Reshaping a minibinder against a phage tail assembly chaperone

Target, a phage tail assembly chaperone from Pseudomonadota (possibly one domain of it): MSYLNKQQILSAQDIESVDVDVPEWGGTVRVALMSGAARDDYEGSLIRLAPDGTAHRDLTNIRAKLVAVCLVDDKGERLFSESDVKALGAKSCAALDRVYHVAARLNRLTQGEVENAAKNS

Starting binder, 70 residues: SAEEQRKALEQRELLYLLYARVKRSGRERAEQAYKQALDALNRYIEGPGIQRDWDEFRDKMRELHRLMNQ

A model of the two together, with the target as the first chain:
């Protein structure tokens, strides 16, 4: 057999993660490669729906938005939801930057790709 | 006009990026408003660009905003 079947694809362990030491928070966090669903959540988090009936790209808390979808527990489940982004964005910029850069590198995002995804049209 | 067409195309792109959040909300009325907004926007973009379609798009987007922020 030269082609994978459904069961082989779905059972494959294709989500990698990296542990990151965060002294400012007193421990270690796990940063995961985004699943397809997590990537959709991240991209949607960069869009603000305005009360006047228009959609806009939203650059606020851009580092926290990526971190929120990438931080997972020991079972690979997300620690944060979109409702937590503001609180996460209030944390140390040094801690956020450290985690953010690991998340961006793991997910193969460049600074330009993150900024373009958030940039206003 | 070319300006109006460009603005509509930009709104459609942003709606596509927003889709996952609307679907994940689990709110049937929000999904309905999203689909109705996108349908009106597509009629505006792909047709002659009549104001009624744009107004319907904006009305459904305002409804979507209200439903997503309940």
């Amino acid at each position: 057999m030269s082609y994978l079947n459904k069961q082989q694809i779905l059972s494959a362990q294709d989500i990698e993660s990296v542990d990151v030491d965060v002294p400012e928070w007193g421990g270690t966090v796990r940063v995961a490669l985004m699943s397809g669903a997590a990537r959709d959540d991240y991209e949607g988090s960069l869009i603000r729906l305005a009360p006047d009936g228009t959609a806009h790209r939203d650059l606020t808390n851009i580092r926290a938005k990526l971190v929120a979808v990438c931080l997972v527990d020991d079972k690979g489940e997300r620690l944060f939801s979109e409702s937590d982004v503001k609180a996460l964005g209030a944390k140390s910029c040094a801690a956020l930057d450290r985690v953010y850069h690991v998340a961006a590198r793991l997910n193969r995002l460049t600074q330009g790709e993150v900024e373009n995804a958030a940039k206003n049209s | 006009s070319a300006e109006e067409q460009r603005k509509a195309l930009e709104q459609r792109e942003l709606l596509y990026l927003l889709y996952a959040r609307v679907k994940r909300s689990g709110r049937e009325r929000a999904e309905q408003a999203y689909k109705q907004a996108l349908d009106a926007l597509n009629r505006y973009i792909e047709g002659p660009g009549i104001q009624r379609d744009w107004d319907e798009f904006r009305d459904k987007m305002r409804e979507l905003h209200r439903l997503m922020n309940q």

The site centres on target residues I47 to R57, two strands joined by a loop at P51 and D52, with hydrophobic side chains at I47 and L49. Beside them lies an acidic helical surface that includes D40, D41, E43 and E82. The binder meets this site with helices 1 and 3. All structures and changes in binding described here are computational predictions, and none has been checked by experiment.

Every edit is to the binder. Each trial is made from, and compared with, the baseline, meaning the best design so far.

Trial 1. Binder R21, in helix 1, hydrogen-bonds to the backbone of target G44 and I47 and forms a salt bridge with E82. In helix 3, binder L64 touches target L49, and binder H65 covers target L49, A50 and P51. What does R21H+L64V+H65V do? Result: The predicted effect is negative. H21 only grazes target D41 and G44, V64 hardly reaches L49, and V65 keeps L49 alone. Lost polar bonds and thinner packing could both contribute.

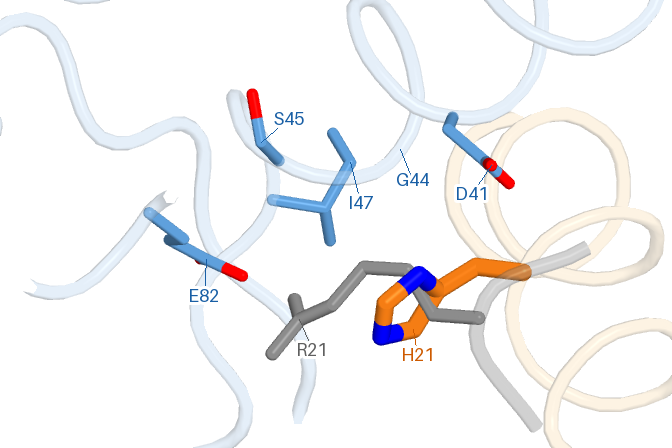
R21H near target D41, G44, I47 and E82, with the old side chain gray, the new one orange and target residues blue. The close-ups each come from a single predicted structure, whose polar contacts are dashed; some don't hold up in repeat predictions, and the text doesn't count them.

Trial 2. Binder L14, in helix 1, lies against target I47, A55, H56 and R57. R58, in helix 3, bonds to the target's D52 backbone and touches T54, while binder H65 spans target L49 to P51. How does L14Q+R58L+H65A fare? Result: It comes out behind in the prediction. Q14 keeps only target I47 and A55, L58 meets G53 without a hydrogen bond, and A65 keeps only L49. The cost cannot be assigned to a single edit.

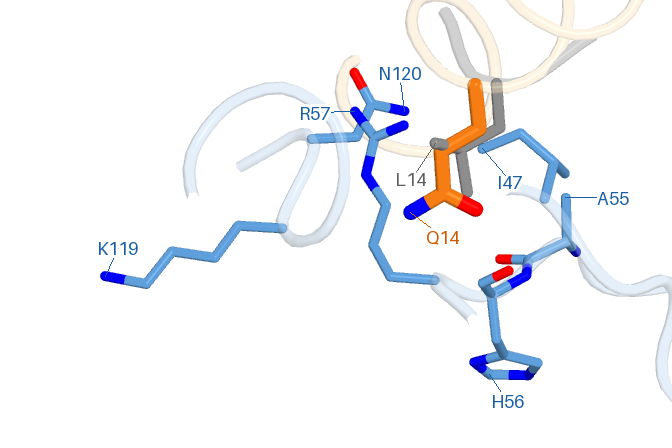
L14Q beside target I47, A55, H56 and R57.

Trial 3. Binder E10, in helix 1, touches target S121, while binder L14 and H65 rest on the target's strands and loop. What follows from E10D+L14A+H65D? Result: The prediction is about level with the baseline, which stays. D10 has no lasting contact, A14 skims target I47 and A55, and D65 keeps L49. Binder L18 newly reaches target L49 and may compensate, but the contacts do not really explain why these losses are tolerated.

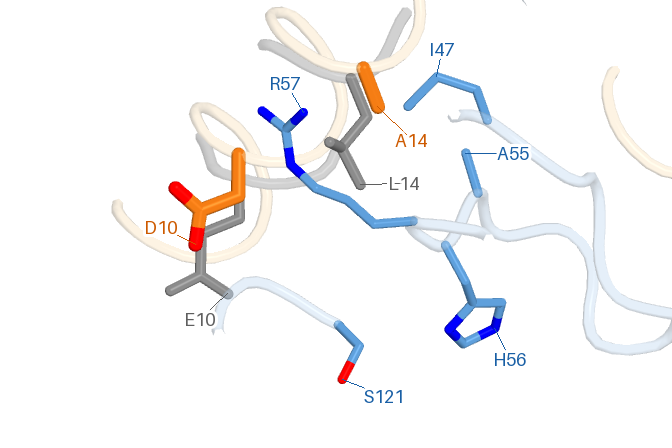
L14A and E10D with target I47, A55, R57 and S121.

Trial 4. Binder L17, in helix 1, touches target I47. R21 bonds to target G44, I47 and E82, and H65 covers target L49 to P51. What is the effect of L17M+R21H+H65M? Result: The predicted effect is positive, and all three edits enter the baseline. M17 reaches target E43 as well as I47. H21 bonds to the target's D41 backbone and lies along G44 and S45, while M65 retains target L49, A50 and P51. Binder L18 also gains target L49. Flexible methionines may mould well to these surfaces, though no edit is isolated, and R21H was also part of the loss in trial 1.

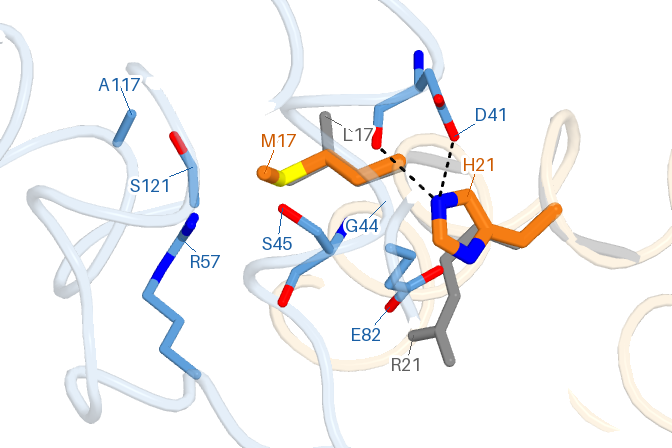
R21H and L17M with target D41, G44, S45, R57 and E82.

Trial 5. Binder M17 touches target E43 and I47. In helix 3, R62 rests on target P51, and M65 on target L49 to P51. Where does M17Q+R62I+M65L land? Result: It comes out behind in the prediction. Q17 trades target E43 for a hydrogen bond to R57, I62 shifts to target D52 and G53, and L65 holds only L49. The new bond apparently cannot offset the packing given up.

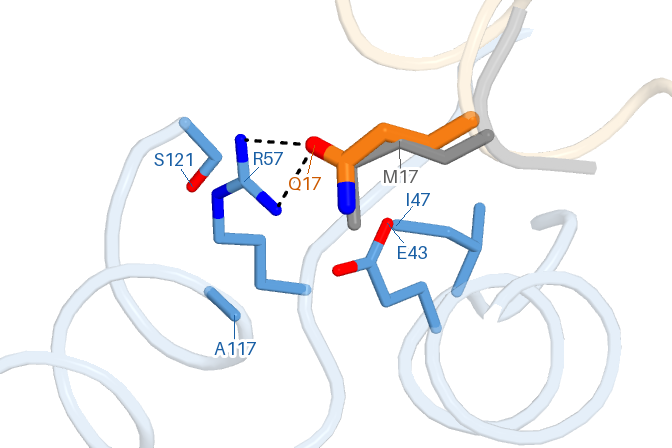
M17Q among target E43, I47 and R57.

Trial 6. Binder M61, in helix 3, lies along target G53, T54 and A55, and binder L64 meets target L49. What happens when they swap identities in M61L+L64M? Result: The predicted effect is strongly negative. L61 touches target L49, T54 and A55 but leaves G53, and M64 finds no stable partner. Since the binder's composition is unchanged, side-chain shape probably matters here beyond hydrophobicity alone.

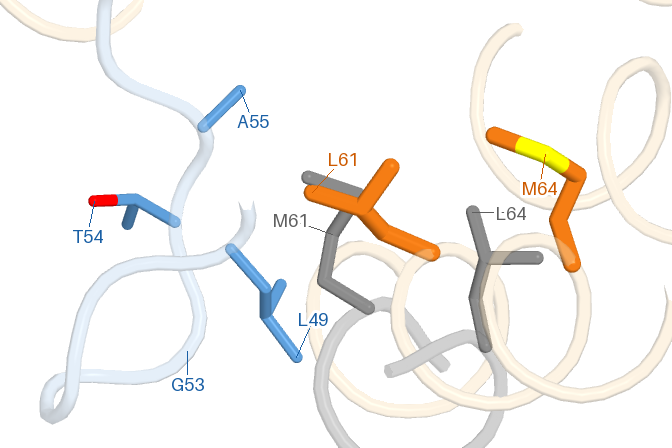
M61L and L64M with target L49, G53, T54 and A55.

Trial 7. In helix 1, binder Q11 touches target T54 and hydrogen-bonds to the A55 backbone, while binder L18 contacts target I47 and L49. What comes of Q11R+L18A? Result: The variant comes out far behind in the prediction. It cannot be placed reliably on the target, so its contacts are unknown. Arginine may disrupt the backbone bond, and alanine offers much less hydrophobic surface.

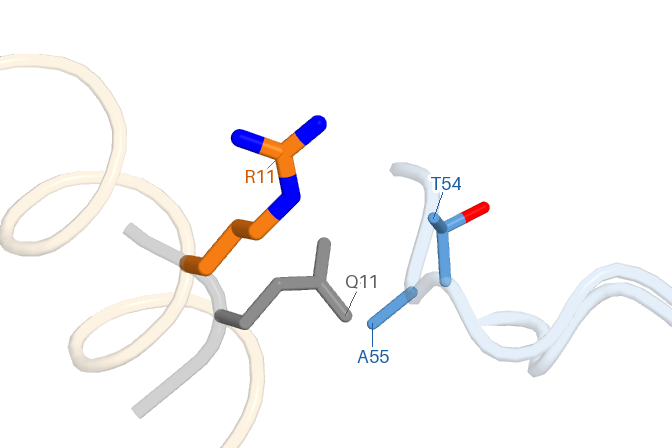
Q11R beside target T54 and A55.

Trial 8. Binder L14 sits against target I47 and A55 to R57. Also in helix 1, L15 has no regular target contact, and R24 forms a salt bridge with target D41. How does L14W+L15I+R24H compare? Result: The predicted effect is large and negative, with no dependable model of the complex. Tryptophan may be too bulky against the strands, and mostly neutral histidine is a poor substitute in a salt bridge.

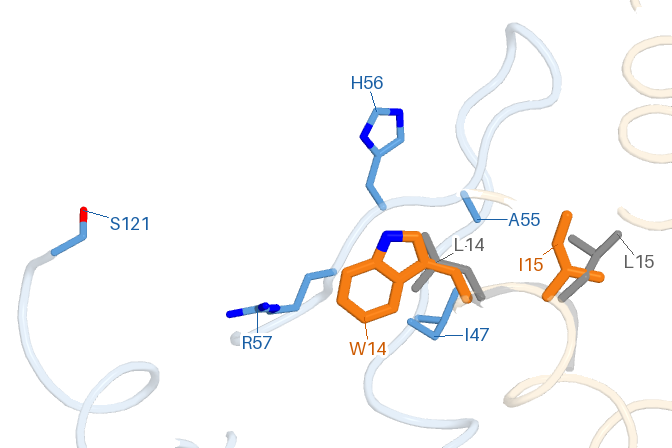
L14W and L15I with target I47, A55, H56 and R57.

Trial 9. Binder L18 touches target I47 and L49, and binder L64 meets that same L49 from helix 3. What does L18A+L64V do? Result: It falls far behind in the prediction. A18 keeps only target I47, and V64 loses steady contact. Although binder M61 now reaches target L49, shortening both leucines probably leaves that hydrophobic side chain poorly covered.

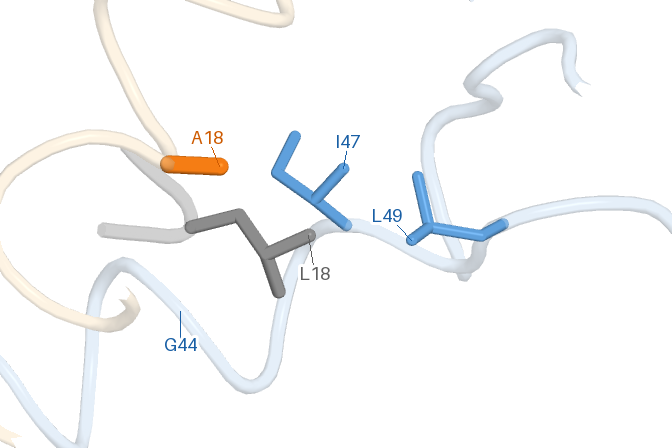
L18A near target G44, I47 and L49.

Trial 10. Binder M17 contacts target E43 and I47, R62 contacts target P51, and L64 contacts target L49. What is predicted for M17V+R62M+L64V? Result: The predicted effect is strongly negative. V17 keeps the same partners, M62 adds target D52, and V64 only brushes L49. These modest shifts hardly explain so large a drop. Valine's branching near the backbone suits helices poorly, which may contribute.

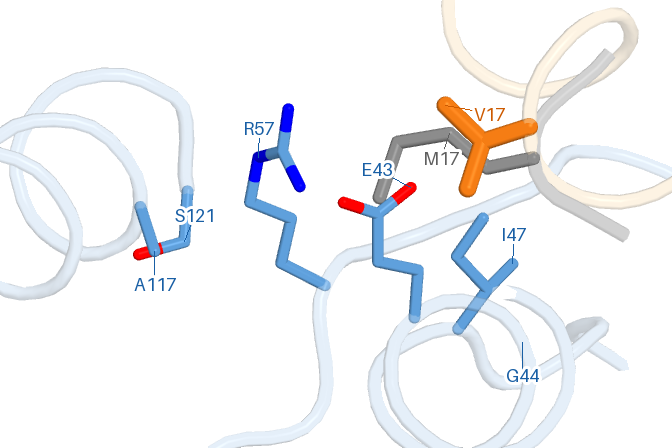
M17V with target E43, G44, I47 and R57.

Trial 11. Binder E13, in helix 1, has no persistent target contact in this baseline. L14 lies on the target's strands, and R24 pairs with target D41. How does E13P+L14A+R24Q fare? Result: It comes out far behind in the prediction, and its placement is uncertain. L14A was tolerated in trial 3, on another baseline, so suspicion falls more on proline distorting the helix or glutamine removing the salt bridge.

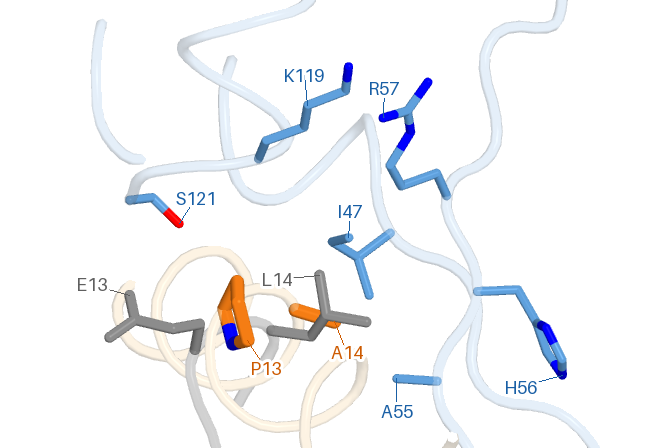
L14A and E13P with target I47, A55, H56 and R57.

Trial 12. Binder F57, in helix 3, grazes target G53, and binder M61 runs along target G53 to A55. What follows from F57Y+M61W? Result: A large negative effect is predicted, and no reliable binding arrangement emerges. A rigid tryptophan may not fit where slender methionine lay, though the added tyrosine hydroxyl could also matter.

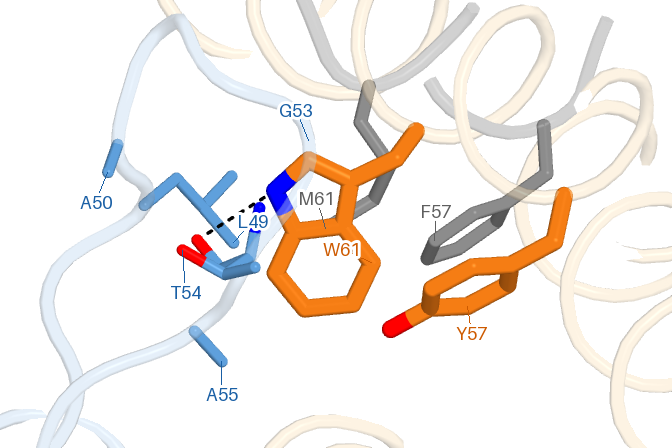
M61W and F57Y with target L49, G53, T54 and A55.

Trial 13. Binder L14 touches target I47, A55, H56 and R57, and binder L64 touches target L49. Where does L14M+L64G land? Result: It comes out far behind in the prediction. M14 preserves the leucine's partners, whereas G64 has no stable contact. Glycine is the likelier cause, since it removes a hydrophobic side chain and tends to loosen helices.

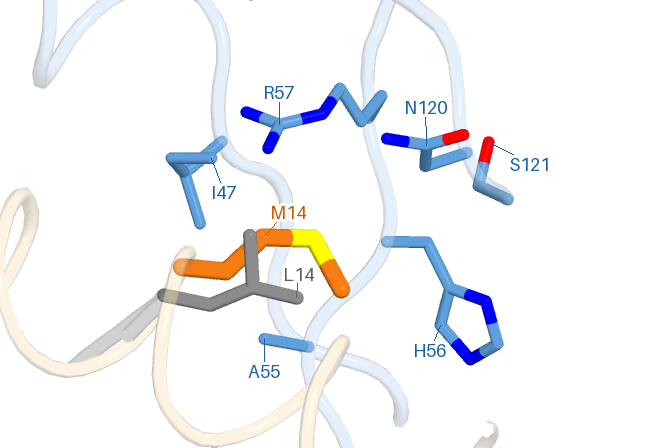
L14M beside target I47, A55, H56 and R57.

Trial 14. Binder L14 and M61 both meet the target strand around A55, and binder L64 rests on target L49. What is the effect of L14E+M61T+L64K? Result: The predicted effect is strongly negative, and the complex is too uncertain to read contacts from. Placing charges and a short polar side chain in a hydrophobic patch probably costs both packing and favorable interactions with water.

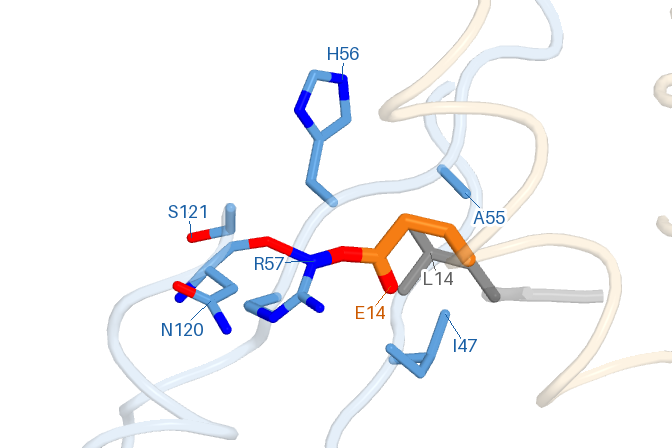
L14E with target I47, A55, H56 and R57.

Trial 15. Binder E13 has no lasting partner on the target, while binder L18 contacts target I47 and L49. What comes of E13R+L18F? Result: The variant comes out ahead in the prediction, and both edits join the baseline. F18 keeps target I47 and L49, and binder Q11 gains packing against target A55. R13 sits near target R57, a pairing of like charges with no obvious benefit. Fuller hydrophobic coverage by the ring is the more plausible reason, but neither edit is tested alone.

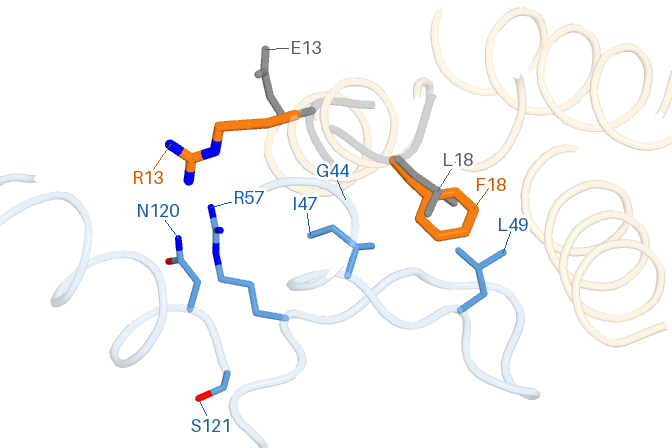
L18F and E13R with target G44, I47, L49 and R57.

Trial 16. Binder E10 now forms a salt bridge with target R57. F18 covers target I47 and L49, and R58 bonds to the target's D52 backbone and touches G53. How does E10D+F18Y+R58L compare? Result: The predicted effect is roughly neutral, so the baseline stands. D10 and Y18 keep their predecessors' contacts, and L58 keeps target G53. The backbone hydrogen bonds made by binder R58 and H21 disappear, suggesting that they are dispensable here or that their loss is offset.

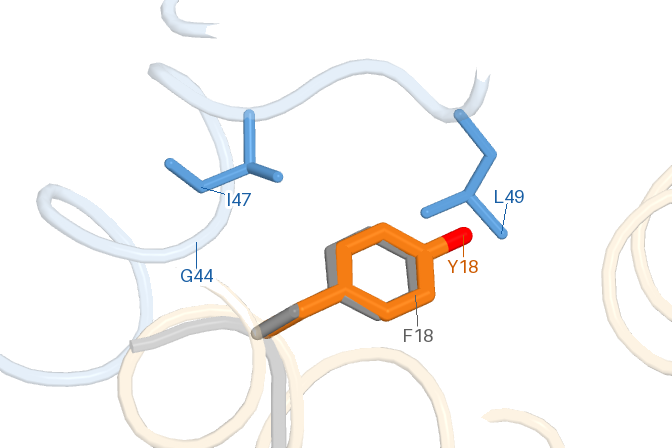
F18Y near target G44, I47 and L49.

Trial 17. Binder Q11 touches target T54 and A55 and bonds to the latter's backbone. F57 skims target G53 and T54, and M61 lies on target G53 to A55. What does Q11Y+F57Q+M61R do? Result: It comes out far behind in the prediction, without a trustworthy placement. Tyrosine and arginine may fit badly against the strand, and losing phenylalanine could unsettle the binder's own fold.

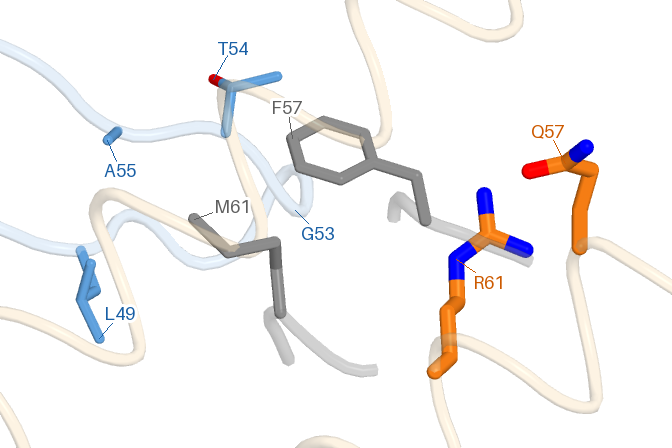
M61R and F57Q, laid onto the earlier design's pose, with target L49, G53, T54 and A55.

Trial 18. Binder E10 pairs with target R57, and binder Q11 bonds to the target's A55 backbone. What is predicted for E10I+Q11R? Result: The predicted effect is large and negative, and the new contacts cannot be established. Isoleucine cannot form the salt bridge, and arginine adds positive charge in the vicinity of target R57. Together with trials 7 and 17, this suggests that Q11 matters, although it never changes alone.

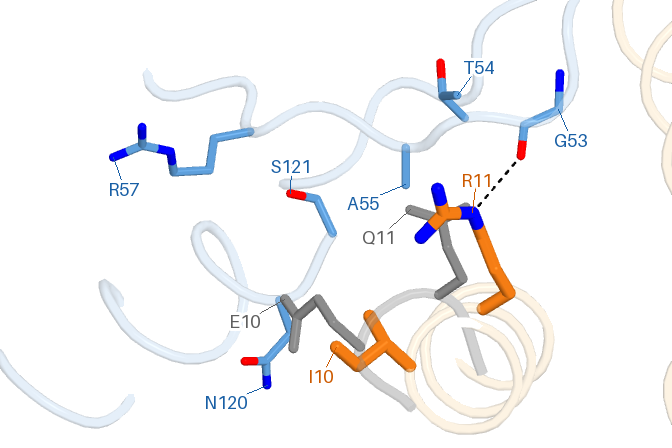
Q11R and E10I with target T54, A55 and R57.

Trial 19. Binder M61 follows target G53 to A55, while binder R62 touches target P51 and bonds to the D52 backbone. How does M61E+R62F fare? Result: It ends far behind in the prediction, with no well-defined complex. Glutamate probably suits the close-packed position poorly, especially near acidic target D52, and a phenylalanine side chain cannot supply arginine's hydrogen bond.

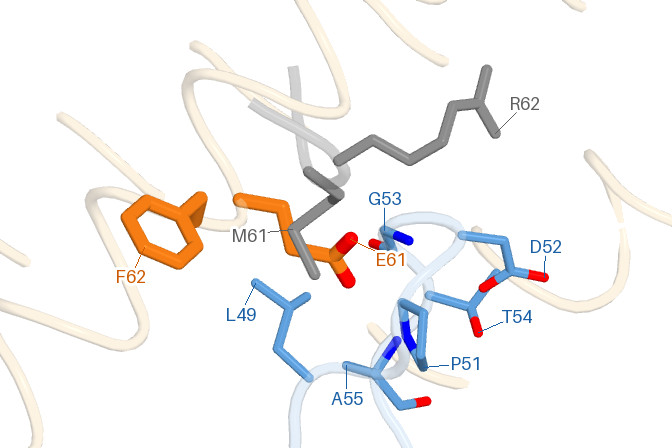
M61E and R62F with target P51, D52, G53, T54 and A55.

The best design overall is the one from trial 15. It carries E13R+L17M+L18F+R21H+H65M and comes out far ahead of the start in the prediction, with a confidently modelled interface.

Final binder: SAEEQRKALEQRRLLYMFYAHVKRSGRERAEQAYKQALDALNRYIEGPGIQRDWDEFRDKMRELMRLMNQ

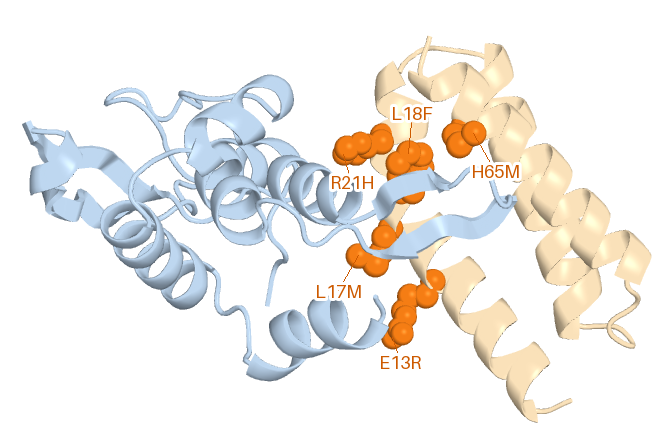
The whole final complex, with the target pale blue, the binder pale orange and side chains that differ from the start as orange spheres.

The predictions favor a binder that covers target I47 and L49 with well-fitted hydrophobic side chains. On the binder, that means an aromatic ring at 18 (phenylalanine, with tyrosine apparently tolerated), leucine at 64, and methionines at 17 and 65. Along the target strand from G53 to R57, they favor binder L14, a flexible M61, and Q11 with its backbone hydrogen bond. Position 14 has some latitude, since alanine is tolerated in one combination.

Around this centre, the favored design places binder H21 against target G44 and S45, binder R24 by target D41 and E82, and an acidic residue at binder position 10 opposite target R57. Binder R58 and R62 bond to the target's loop, though R58 appears replaceable.

Because every trial combines edits, these preferences are inferences. The predictions argue against shrinking binder positions 18 or 64, replacing Q11 with larger residues, putting tryptophan or a charge at 14 or 61, removing the charge at 24, and introducing proline or glycine into the contacting helices.